A Two-Helix Minibinder on a Helical Face of a Deinococcus Decarboxylase

The surface covered here is a mostly helical face of carboxymuconolactone decarboxylase from Deinococcus. It has a greasy middle, built from leucine, isoleucine, phenylalanine and tyrosine side chains, and a rim rich in charge, with arginines on some sides and acids on others. A binder for such a face has to fill the middle with hydrophobic side chains and match the rim charge by charge. The structures and effects described below are computed from a structural model; they are plausible, but nobody has tested them in the laboratory.

Target sequence: MTDTPNARHTIFGDQHDRILERLARLDPDLATYIRDFAYDTIYDRPGLDLKTKELIACALLTSLGSPPELRTHLRGARRAGATDQDIRETLLLCIPYLGFPRVVAALAHLQDMTE

The binder is a minibinder of 67 residues, and two of its helices make the contacts.

Starting binder sequence: SMTPAQQATDTQFLSRMYMIADRLIDYDVRAEQFAGSEKGERAAELFEESLEEMKELVKEYKAFLAQ

Here is the predicted structure of the unmutated complex.
């Protein structure tokens, strides 16, 4: 057991297991491709804590136009211990690089989750 | 062994699968959170559309691996 909980369960809780089970019924190799590529190779690396990784993922997804995937990682950041202030500050840091409209779109996702 | 171009294509397939999985998680959460409303019904529809996308993507990936 590492100091870091399993990233998959920390970020996504029970939702992740349900989705992986659904994907395994679609194609038995699919769950393995996703789990091994992202989680076992990158997310389980010990160099940054999971909160930091999730906040970086949120910033990257904001730069990609704040797709629905962003909400998954906003929830994951919270599960990894990020406060709402941590998340807001991360998104605000993007403004000098991405401009206000892109970041406003990301903040809209955050508001939508809490409603 | 894969060429650099093939390695880039392999990574692109896996990244696309990862992103669709992230989207599926979101739509599943929203379908549950907003169950019984138009918002929840729309999330369930988007979930099924995204699942079909994943189905086609995995077929393409396996065809790529077989080459």
């Amino acid at each position: 057991m590492t100091d870091t909980p399993n990233a998959r369960h920390t970020i996504f809780g029970d939702q992740h297991d349900r989705i992986l089970e659904r994907l395994a019924r679609l194609d038995p190799d699919l769950a393995t491709y996703i789990r091994d590529f992202a989680y076992d190779t990158i997310y389980d690396r010990p160099g940054l804590d999971l909160k930091t990784k999730e906040l970086i993922a949120c910033a990257l997804l904001t730069s990609l136009g704040s797709p629905p995937e962003l909400r998954t990682h906003l929830r994951g950041a919270r599960r990894a211990g990020a406060t709402d202030q941590d998340i807001r500050e991360t998104l605000l840091l993007c403004i000098p690089y991405l401009g206000f409209p892109r970041v406003v779109a990301a903040l809209a996702h955050l508001q939508d989750m809490t409603e | 062994s894969m060429t650099p171009a093939q390695q880039a294509t392999d990574t692109q397939f896996l990244s696309r699968m990862y992103m669709i999985a992230d989207r599926l998680i979101d739509y599943d959460v929203r379908a549950e959170q907003f169950a019984g409303s138009e918002k929840g019904e729309r999330a369930a529809e988007l979930f099924e559309e995204s699942l079909e996308e994943m189905k086609e993507l995995v077929k393409e990936y396996k065809a790529f691996l077989a080459q």

In the starting model, binder Leu14, Met17, Met54 and Val58 sit over the target's Leu30 and Tyr33 region, while binder Ile25 and Phe47 reach the target's Ile19. Around them, binder Asp26 faces the target's Arg71 and Arg75, binder Asp28 faces Arg18, and binder Lys62 faces Asp27 and Asp29. This design is the first reference. Each round edits the current reference, and an edited design replaces it only if it is predicted to bind better.

The first round makes two edits, Asp28 to His on the first helix and Lys62 to Gln on the second. Predicted binding is far weaker, and the reference stays. Asp28 had hydrogen-bonded to the target's Gln15 and formed a salt bridge with Arg18; Lys62 had formed salt bridges with the target's Asp27 and Asp29. The model cannot place the edited binder with confidence, so there are no new contacts to read. Both edits remove a charge that faced its opposite, which may be the trouble, but the pair cannot show which edit matters more.

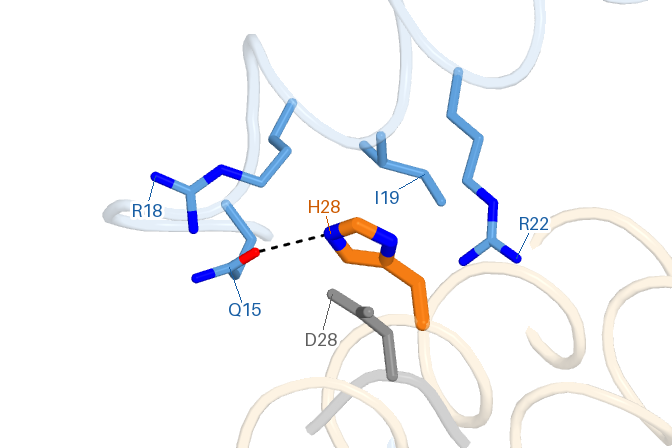
Binder Asp28 to His, with the old side chain in gray, the new one in orange, and the target's Gln15, Arg18, Ile19 and Arg22 in blue. Each close-up shows one of several predicted models, with close polar atoms joined by dashes; the text goes by what most predictions agree on, which may be fewer bonds.

The next round tests position 62 alone, with Lys62 to Leu. The edited design is predicted to bind far worse, so the reference is kept. The lysine had paired with the target's Asp27 and Asp29 and also lay against Tyr33. Leucine could still offer grease to the tyrosine, but it has no charge for the two acids, and that is the likely cost. Again the model gives no dependable placement.

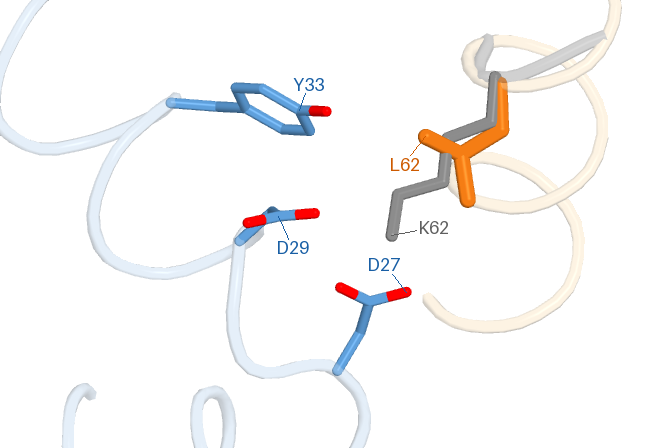
Binder Lys62 to Leu, laid onto the earlier design's pose, with the target's Asp27, Asp29 and Tyr33.

Position 28 now gets its own round, Asp28 to Gly. In silico, the edit underperforms the reference by a wide margin and is dropped. Glycine has no side chain to replace the aspartate's hydrogen bond to the target's Gln15, its salt bridge with Arg18 or its packing against Ile19. The loss of the acid beside Arg18 probably contributes, though without a trustworthy pose this remains an inference.

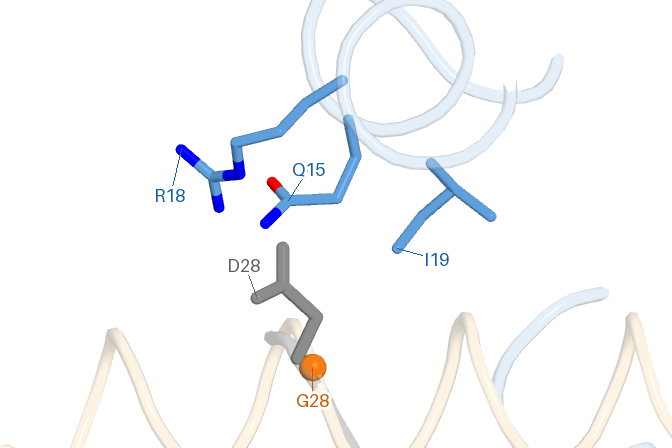
Binder Asp28 to Gly, laid onto the earlier design's pose, with the target's Gln15, Arg18 and Ile19.

Asp22 to Val follows, on the first helix. Predicted binding is essentially unchanged, and the reference stays. The aspartate had touched the target's Glu69 and His73, with a side-chain hydrogen bond to the histidine. Valine gives up that bond but packs on Glu69 and Thr72, and the binder's backbone at this position still hydrogen-bonds to Thr72. The retained backbone bond and packing may be enough to offset the lost polar contact.

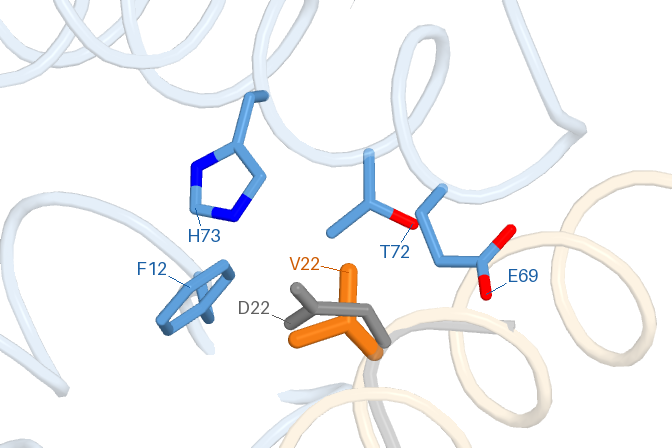
Binder Asp22 to Val, with the target's Phe12, Glu69, Thr72 and His73.

Two edits further along the same helix come together: Tyr27 to His and Glu32 to Asp. The result is predicted to bind about as well as the reference, which is retained. Residue 27 lies against the target's Pro68 both before and after. At position 32, the glutamate's salt bridge with Arg18 disappears, and the aspartate, one carbon shorter, makes no steady contact with the target. That salt bridge may add little here, although an opposing effect from the other edit cannot be excluded.

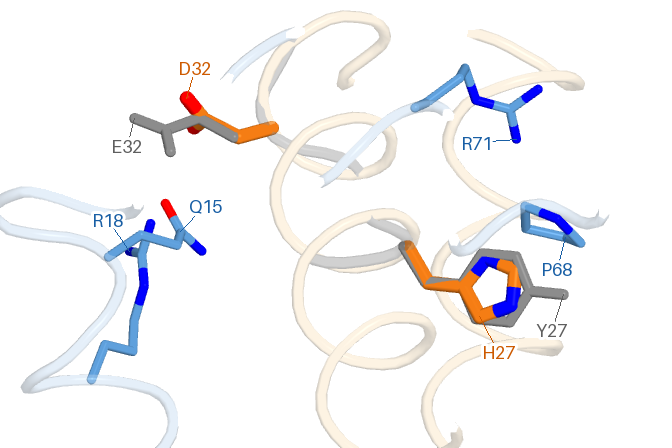
Binder Tyr27 to His and Glu32 to Asp, with the target's Gln15, Arg18, Pro68 and Arg71.

Another pair spans both helices: Asp22 to Arg and Val58 to Ile. Predicted binding is far weaker, and the reference is unchanged. Asp22 had its contacts with Glu69, Thr72 and His73, while Val58 packed on the target's Asp27, Leu30 and Tyr33. An arginine near Glu69 looks reasonable on charge alone, yet the model finds no reliable pose. Both new side chains are larger than the old ones, so crowding is possible, but the two edits cannot be separated.

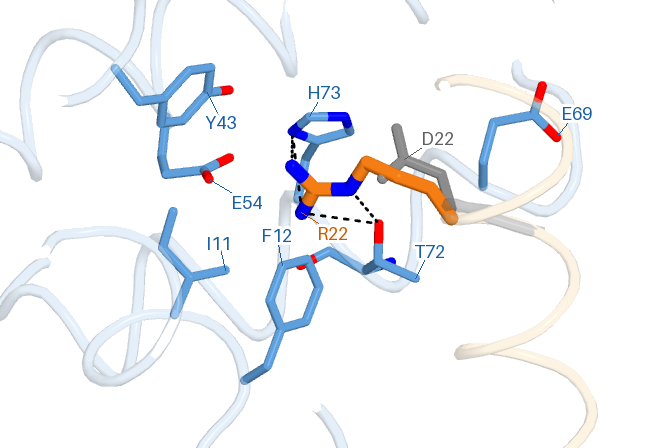
Binder Asp22 to Arg, with the target residues around it, including Glu69, Thr72 and His73.

At the center of the first helix, Ile25 is edited to Met. This design outperforms the reference in silico and becomes the new reference. Isoleucine had packed on the target's Phe12, Ile19 and Thr72. Methionine keeps all three and adds Gln15 and His16, and the binder's backbone here now hydrogen-bonds to Gln15. A longer, more flexible hydrophobic side chain probably covers this patch more fully, which outweighs the loss of a nearby contact between binder Val29 and Gln15.

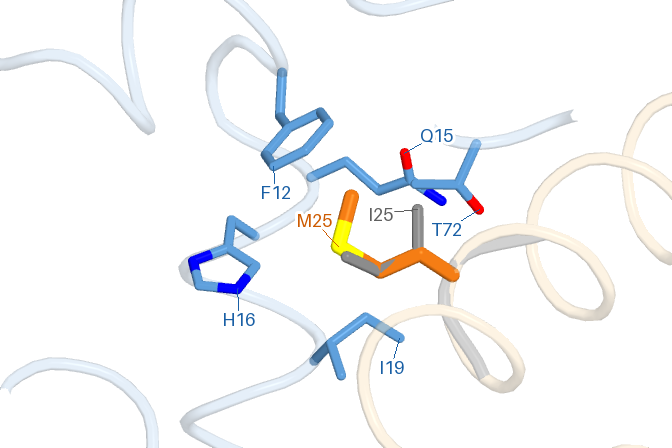
Binder Ile25 to Met, with the target's Phe12, Gln15, His16, Ile19 and Thr72.

Asp22 returns, this time edited to Ala. There is no real change in predicted binding, and the reference stays. In the current reference, the aspartate hydrogen-bonds to the target's Tyr39 and His73. Alanine loses both bonds but keeps its packing on Glu69 and Thr72 and the backbone hydrogen bond to Thr72, while neighboring binder Arg23 gains a salt bridge with Glu69. As with valine, what remains seems to compensate for the missing acid.

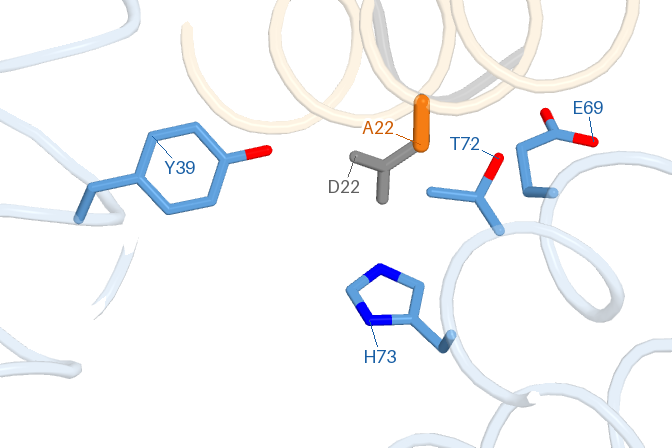
Binder Asp22 to Ala, with the target's Tyr39, Glu69, Thr72 and His73.

The new methionine is then tested with Met25 to Gln. The two designs are predicted to bind about equally well, so the methionine is kept. Glutamine trades grease for polarity: it no longer packs on the target's His16 and Ile19, but its side chain hydrogen-bonds to Thr72, Arg75 and the backbone of Phe12. Those new bonds plausibly pay for the lost hydrophobic contact without exceeding it.

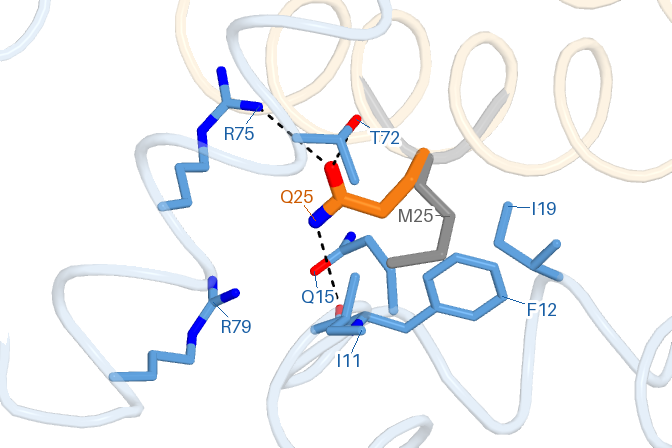
Binder Met25 to Gln, with the surrounding target residues, including Phe12, Gln15, Ile19, Thr72 and Arg75.

One turn of helix from position 22, Asp26 is edited to Ile. It is predicted to bind far worse, and the reference holds. The aspartate had formed salt bridges with the target's Arg71 and Arg75 and packed on Pro68. Isoleucine cannot pair with two arginines, the most likely reason that the model loses its confident placement.

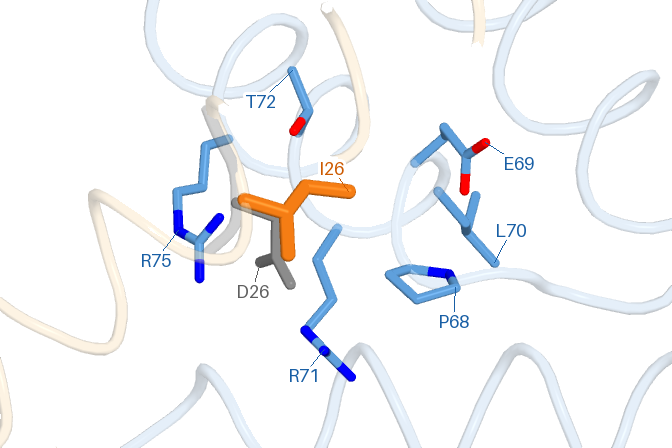
Binder Asp26 to Ile, laid onto the earlier design's pose, with target residues including Pro68, Arg71, Thr72 and Arg75.

Two edits now arrive together, Tyr18 to Phe on the first helix and Lys55 to Glu on the second. Predicted binding is stronger, and the pair enters the reference. Phenylalanine packs on the same target residues as tyrosine did: Phe37, Ala38 and Tyr39. Tyrosine's hydroxyl had no hydrogen bond in the reference, so removing it may cost little. Residue 55 goes from grazing the target's Leu26 to packing on it, and binder Lys62 gains contact with Asp27. The gain belongs to the pair, and neither edit can claim it alone.

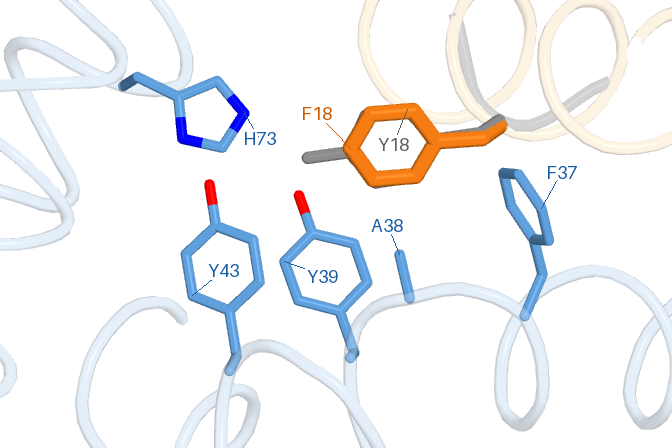
Binder Tyr18 to Phe, with the target's Phe37, Ala38, Tyr39, Tyr43 and His73.

The new phenylalanine is edited in turn, Phe18 to His. The design outperforms the reference in silico and takes its place. Histidine packs on the same three residues, Phe37, Ala38 and Tyr39, while binder Met25 loses its contact with Thr72. Histidine is also aromatic, which may explain why the packing survives, but the contacts do not show where the improvement comes from.

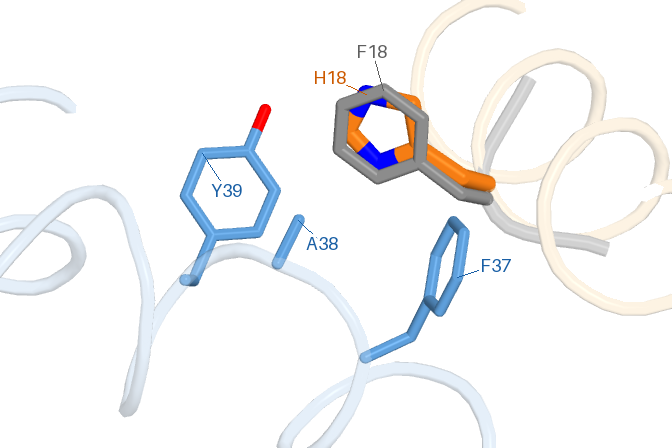
Binder Phe18 to His, with the target's Phe37, Ala38 and Tyr39.

Further down the first helix, Arg30 is edited to His. Predicted binding stays level, and the arginine remains. It had a salt bridge with the target's Asp112, but it also sat near two residues of its own charge, Arg71 and Arg75. Histidine keeps only the packing on Arg71. Losing an attraction and easing a repulsion may roughly cancel.

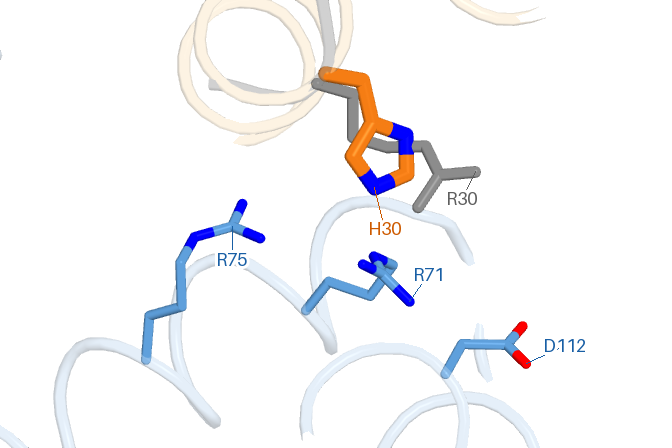
Binder Arg30 to His, with the target's Arg71, Arg75 and Asp112.

The following round pairs Asp26 to Met with Phe47 to Ile on the second helix. Predicted binding is weaker, so neither edit is kept. Methionine still packs on the target's Pro68 and Arg71, but the salt bridges with Arg71 and Arg75 and the backbone hydrogen bond to Thr72 are gone. Phenylalanine 47 had packed on Ile19; its smaller replacement only grazes Arg22. Lost charge pairing and lost hydrophobic contact may both contribute, in unknown shares.

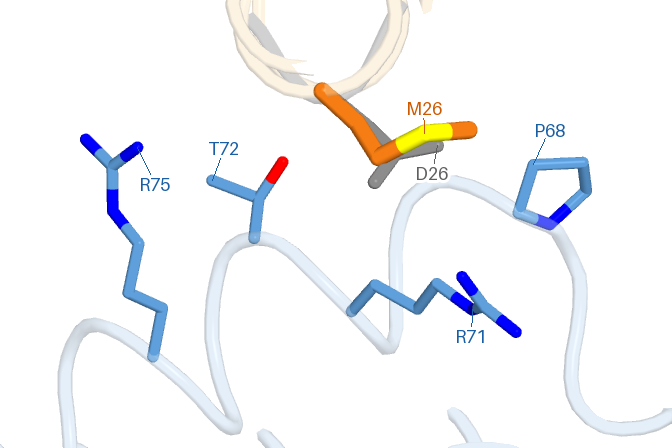
Binder Asp26 to Met, with the target's Pro68, Arg71, Thr72 and Arg75.

Leu14 to Lys and Met25 to Ile come next, both on the first helix. The double edit is predicted to bind far worse, and the reference stays. Lysine 14 keeps contact with the target's Phe37 but loses Tyr33. Isoleucine 25 touches Phe12 and Thr72 but no longer packs on Gln15, His16 or Ile19, although its backbone bond to Gln15 persists. The likely common cause is reduced hydrophobic contact, with the blame undivided.

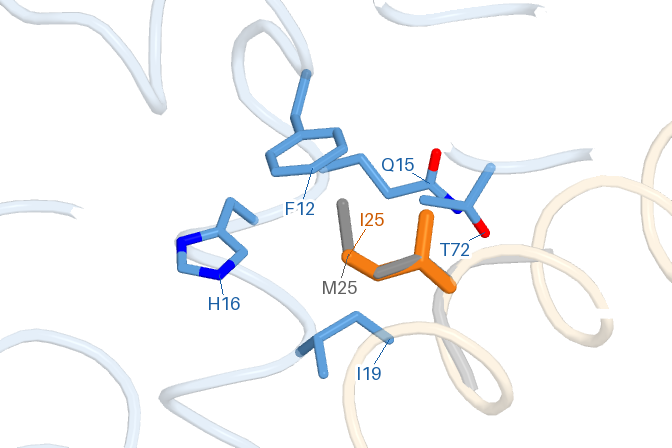
Binder Met25 to Ile, with the target's Phe12, Gln15, His16, Ile19 and Thr72.

At the rim, Arg23 is edited to Asn. Predicted binding is stronger, and asparagine joins the reference. Arginine had formed a salt bridge with the target's Glu69. Asparagine gives that up, but its side chain hydrogen-bonds to the backbone of Glu69, and it packs on Pro68. A short polar side chain may suit this spot well enough to replace the charge pair, though the contacts do not fully account for a net gain.

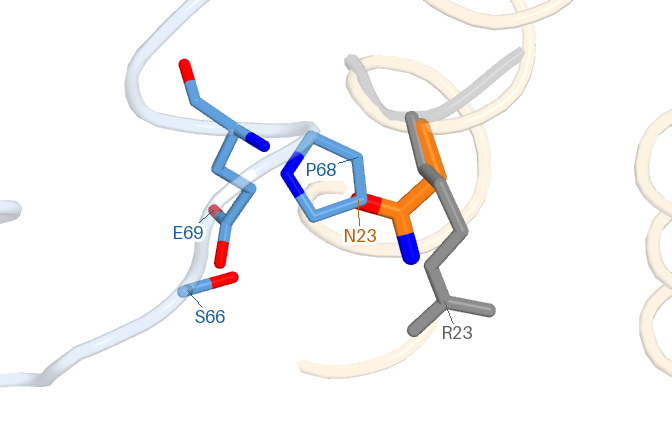
Binder Arg23 to Asn, with the target's Ser66, Pro68 and Glu69.

The greasy middle is edited from both helices at once, Met17 to Gln and Val58 to Ala. This design is predicted to bind far worse and is discarded. Met17 had packed on the target's Leu30 and Tyr33, and Val58 on Asp27 and Leu30. One edit puts a polar group against this patch and the other shrinks a side chain, so weaker hydrophobic packing is a fair inference. With no credible pose, the two cannot be told apart.

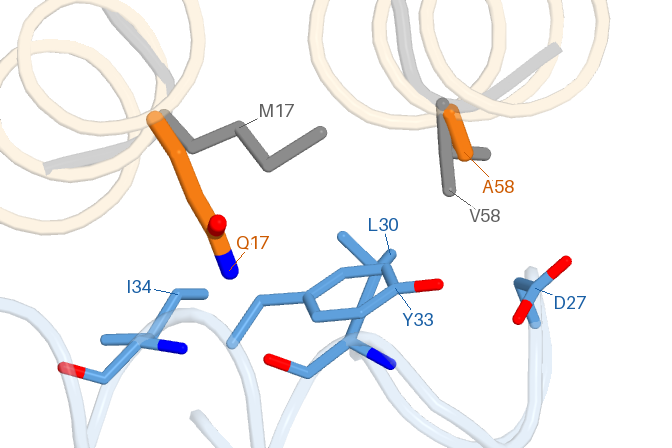
Binder Met17 to Gln and Val58 to Ala, laid onto the earlier design's pose, with the target's Asp27, Leu30, Tyr33 and Ile34.

Met19 to His is the next edit, again on the first helix. Predicted binding is much the same, and methionine stays. Both side chains pack on the target's Glu69, and histidine adds a hydrogen bond to it. Small shifts nearby, including the loss of binder Leu24's contact with Ile19, may offset that bond.

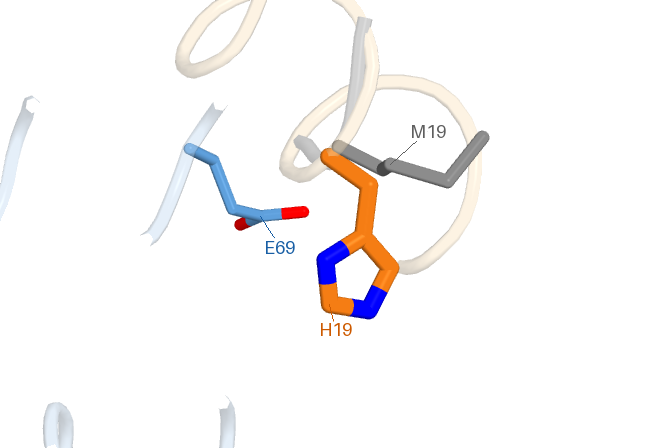
Binder Met19 to His, with the target's Glu69.

The rounds end here, and the best design is the one holding Met25, His18, Glu55 and Asn23. It is predicted to bind far better than the starting design.

Final binder sequence: SMTPAQQATDTQFLSRMHMIADNLMDYDVRAEQFAGSEKGERAAELFEESLEEMEELVKEYKAFLAQ

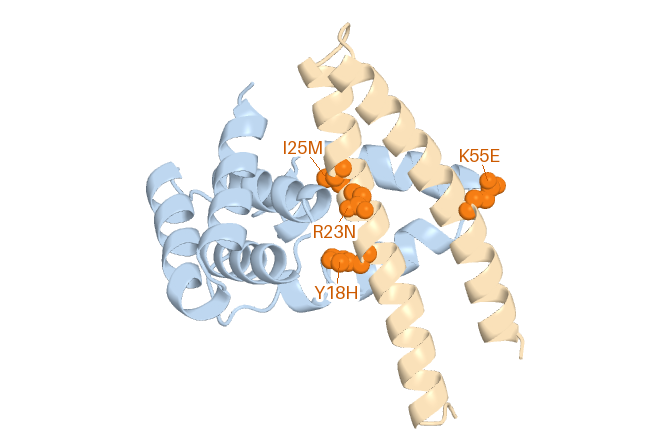
The whole final complex, with the target in pale blue, the binder in pale orange, and the side chains that differ from the start as orange spheres.

What does this target want from a binder? Above all, the predictions favor matching its charged rim. Binder position 26 calls for an acid facing the target's Arg71 and Arg75: isoleucine alone is far worse, and methionine is worse in company with another edit. Position 28 also favors aspartate, near Gln15 and Arg18, since glycine alone fails badly. Position 62 favors lysine beside Asp27 and Asp29, since leucine alone does the same.

The middle wants hydrophobic side chains. Position 25 favors methionine over isoleucine near Phe12 and Ile19, with glutamine a predicted equal. Leu14, Met17, Phe47 and Val58 are best left alone, though this advice is softer because they were edited only in pairs. Position 18 suits an aromatic ring against Phe37 and Tyr39, with histidine the best predicted choice. Position 23 prefers asparagine to arginine, while the value of glutamate at 55 is unproven, as it was never tested apart from its partner.

Other positions are more forgiving. Position 22 accepts valine or alanine, but arginine is a risk, having failed alongside a second edit. Histidine is tolerated at 19 and 30. The things to avoid are stripping charge from 26, 28 or 62, and making the central patch polar or smaller.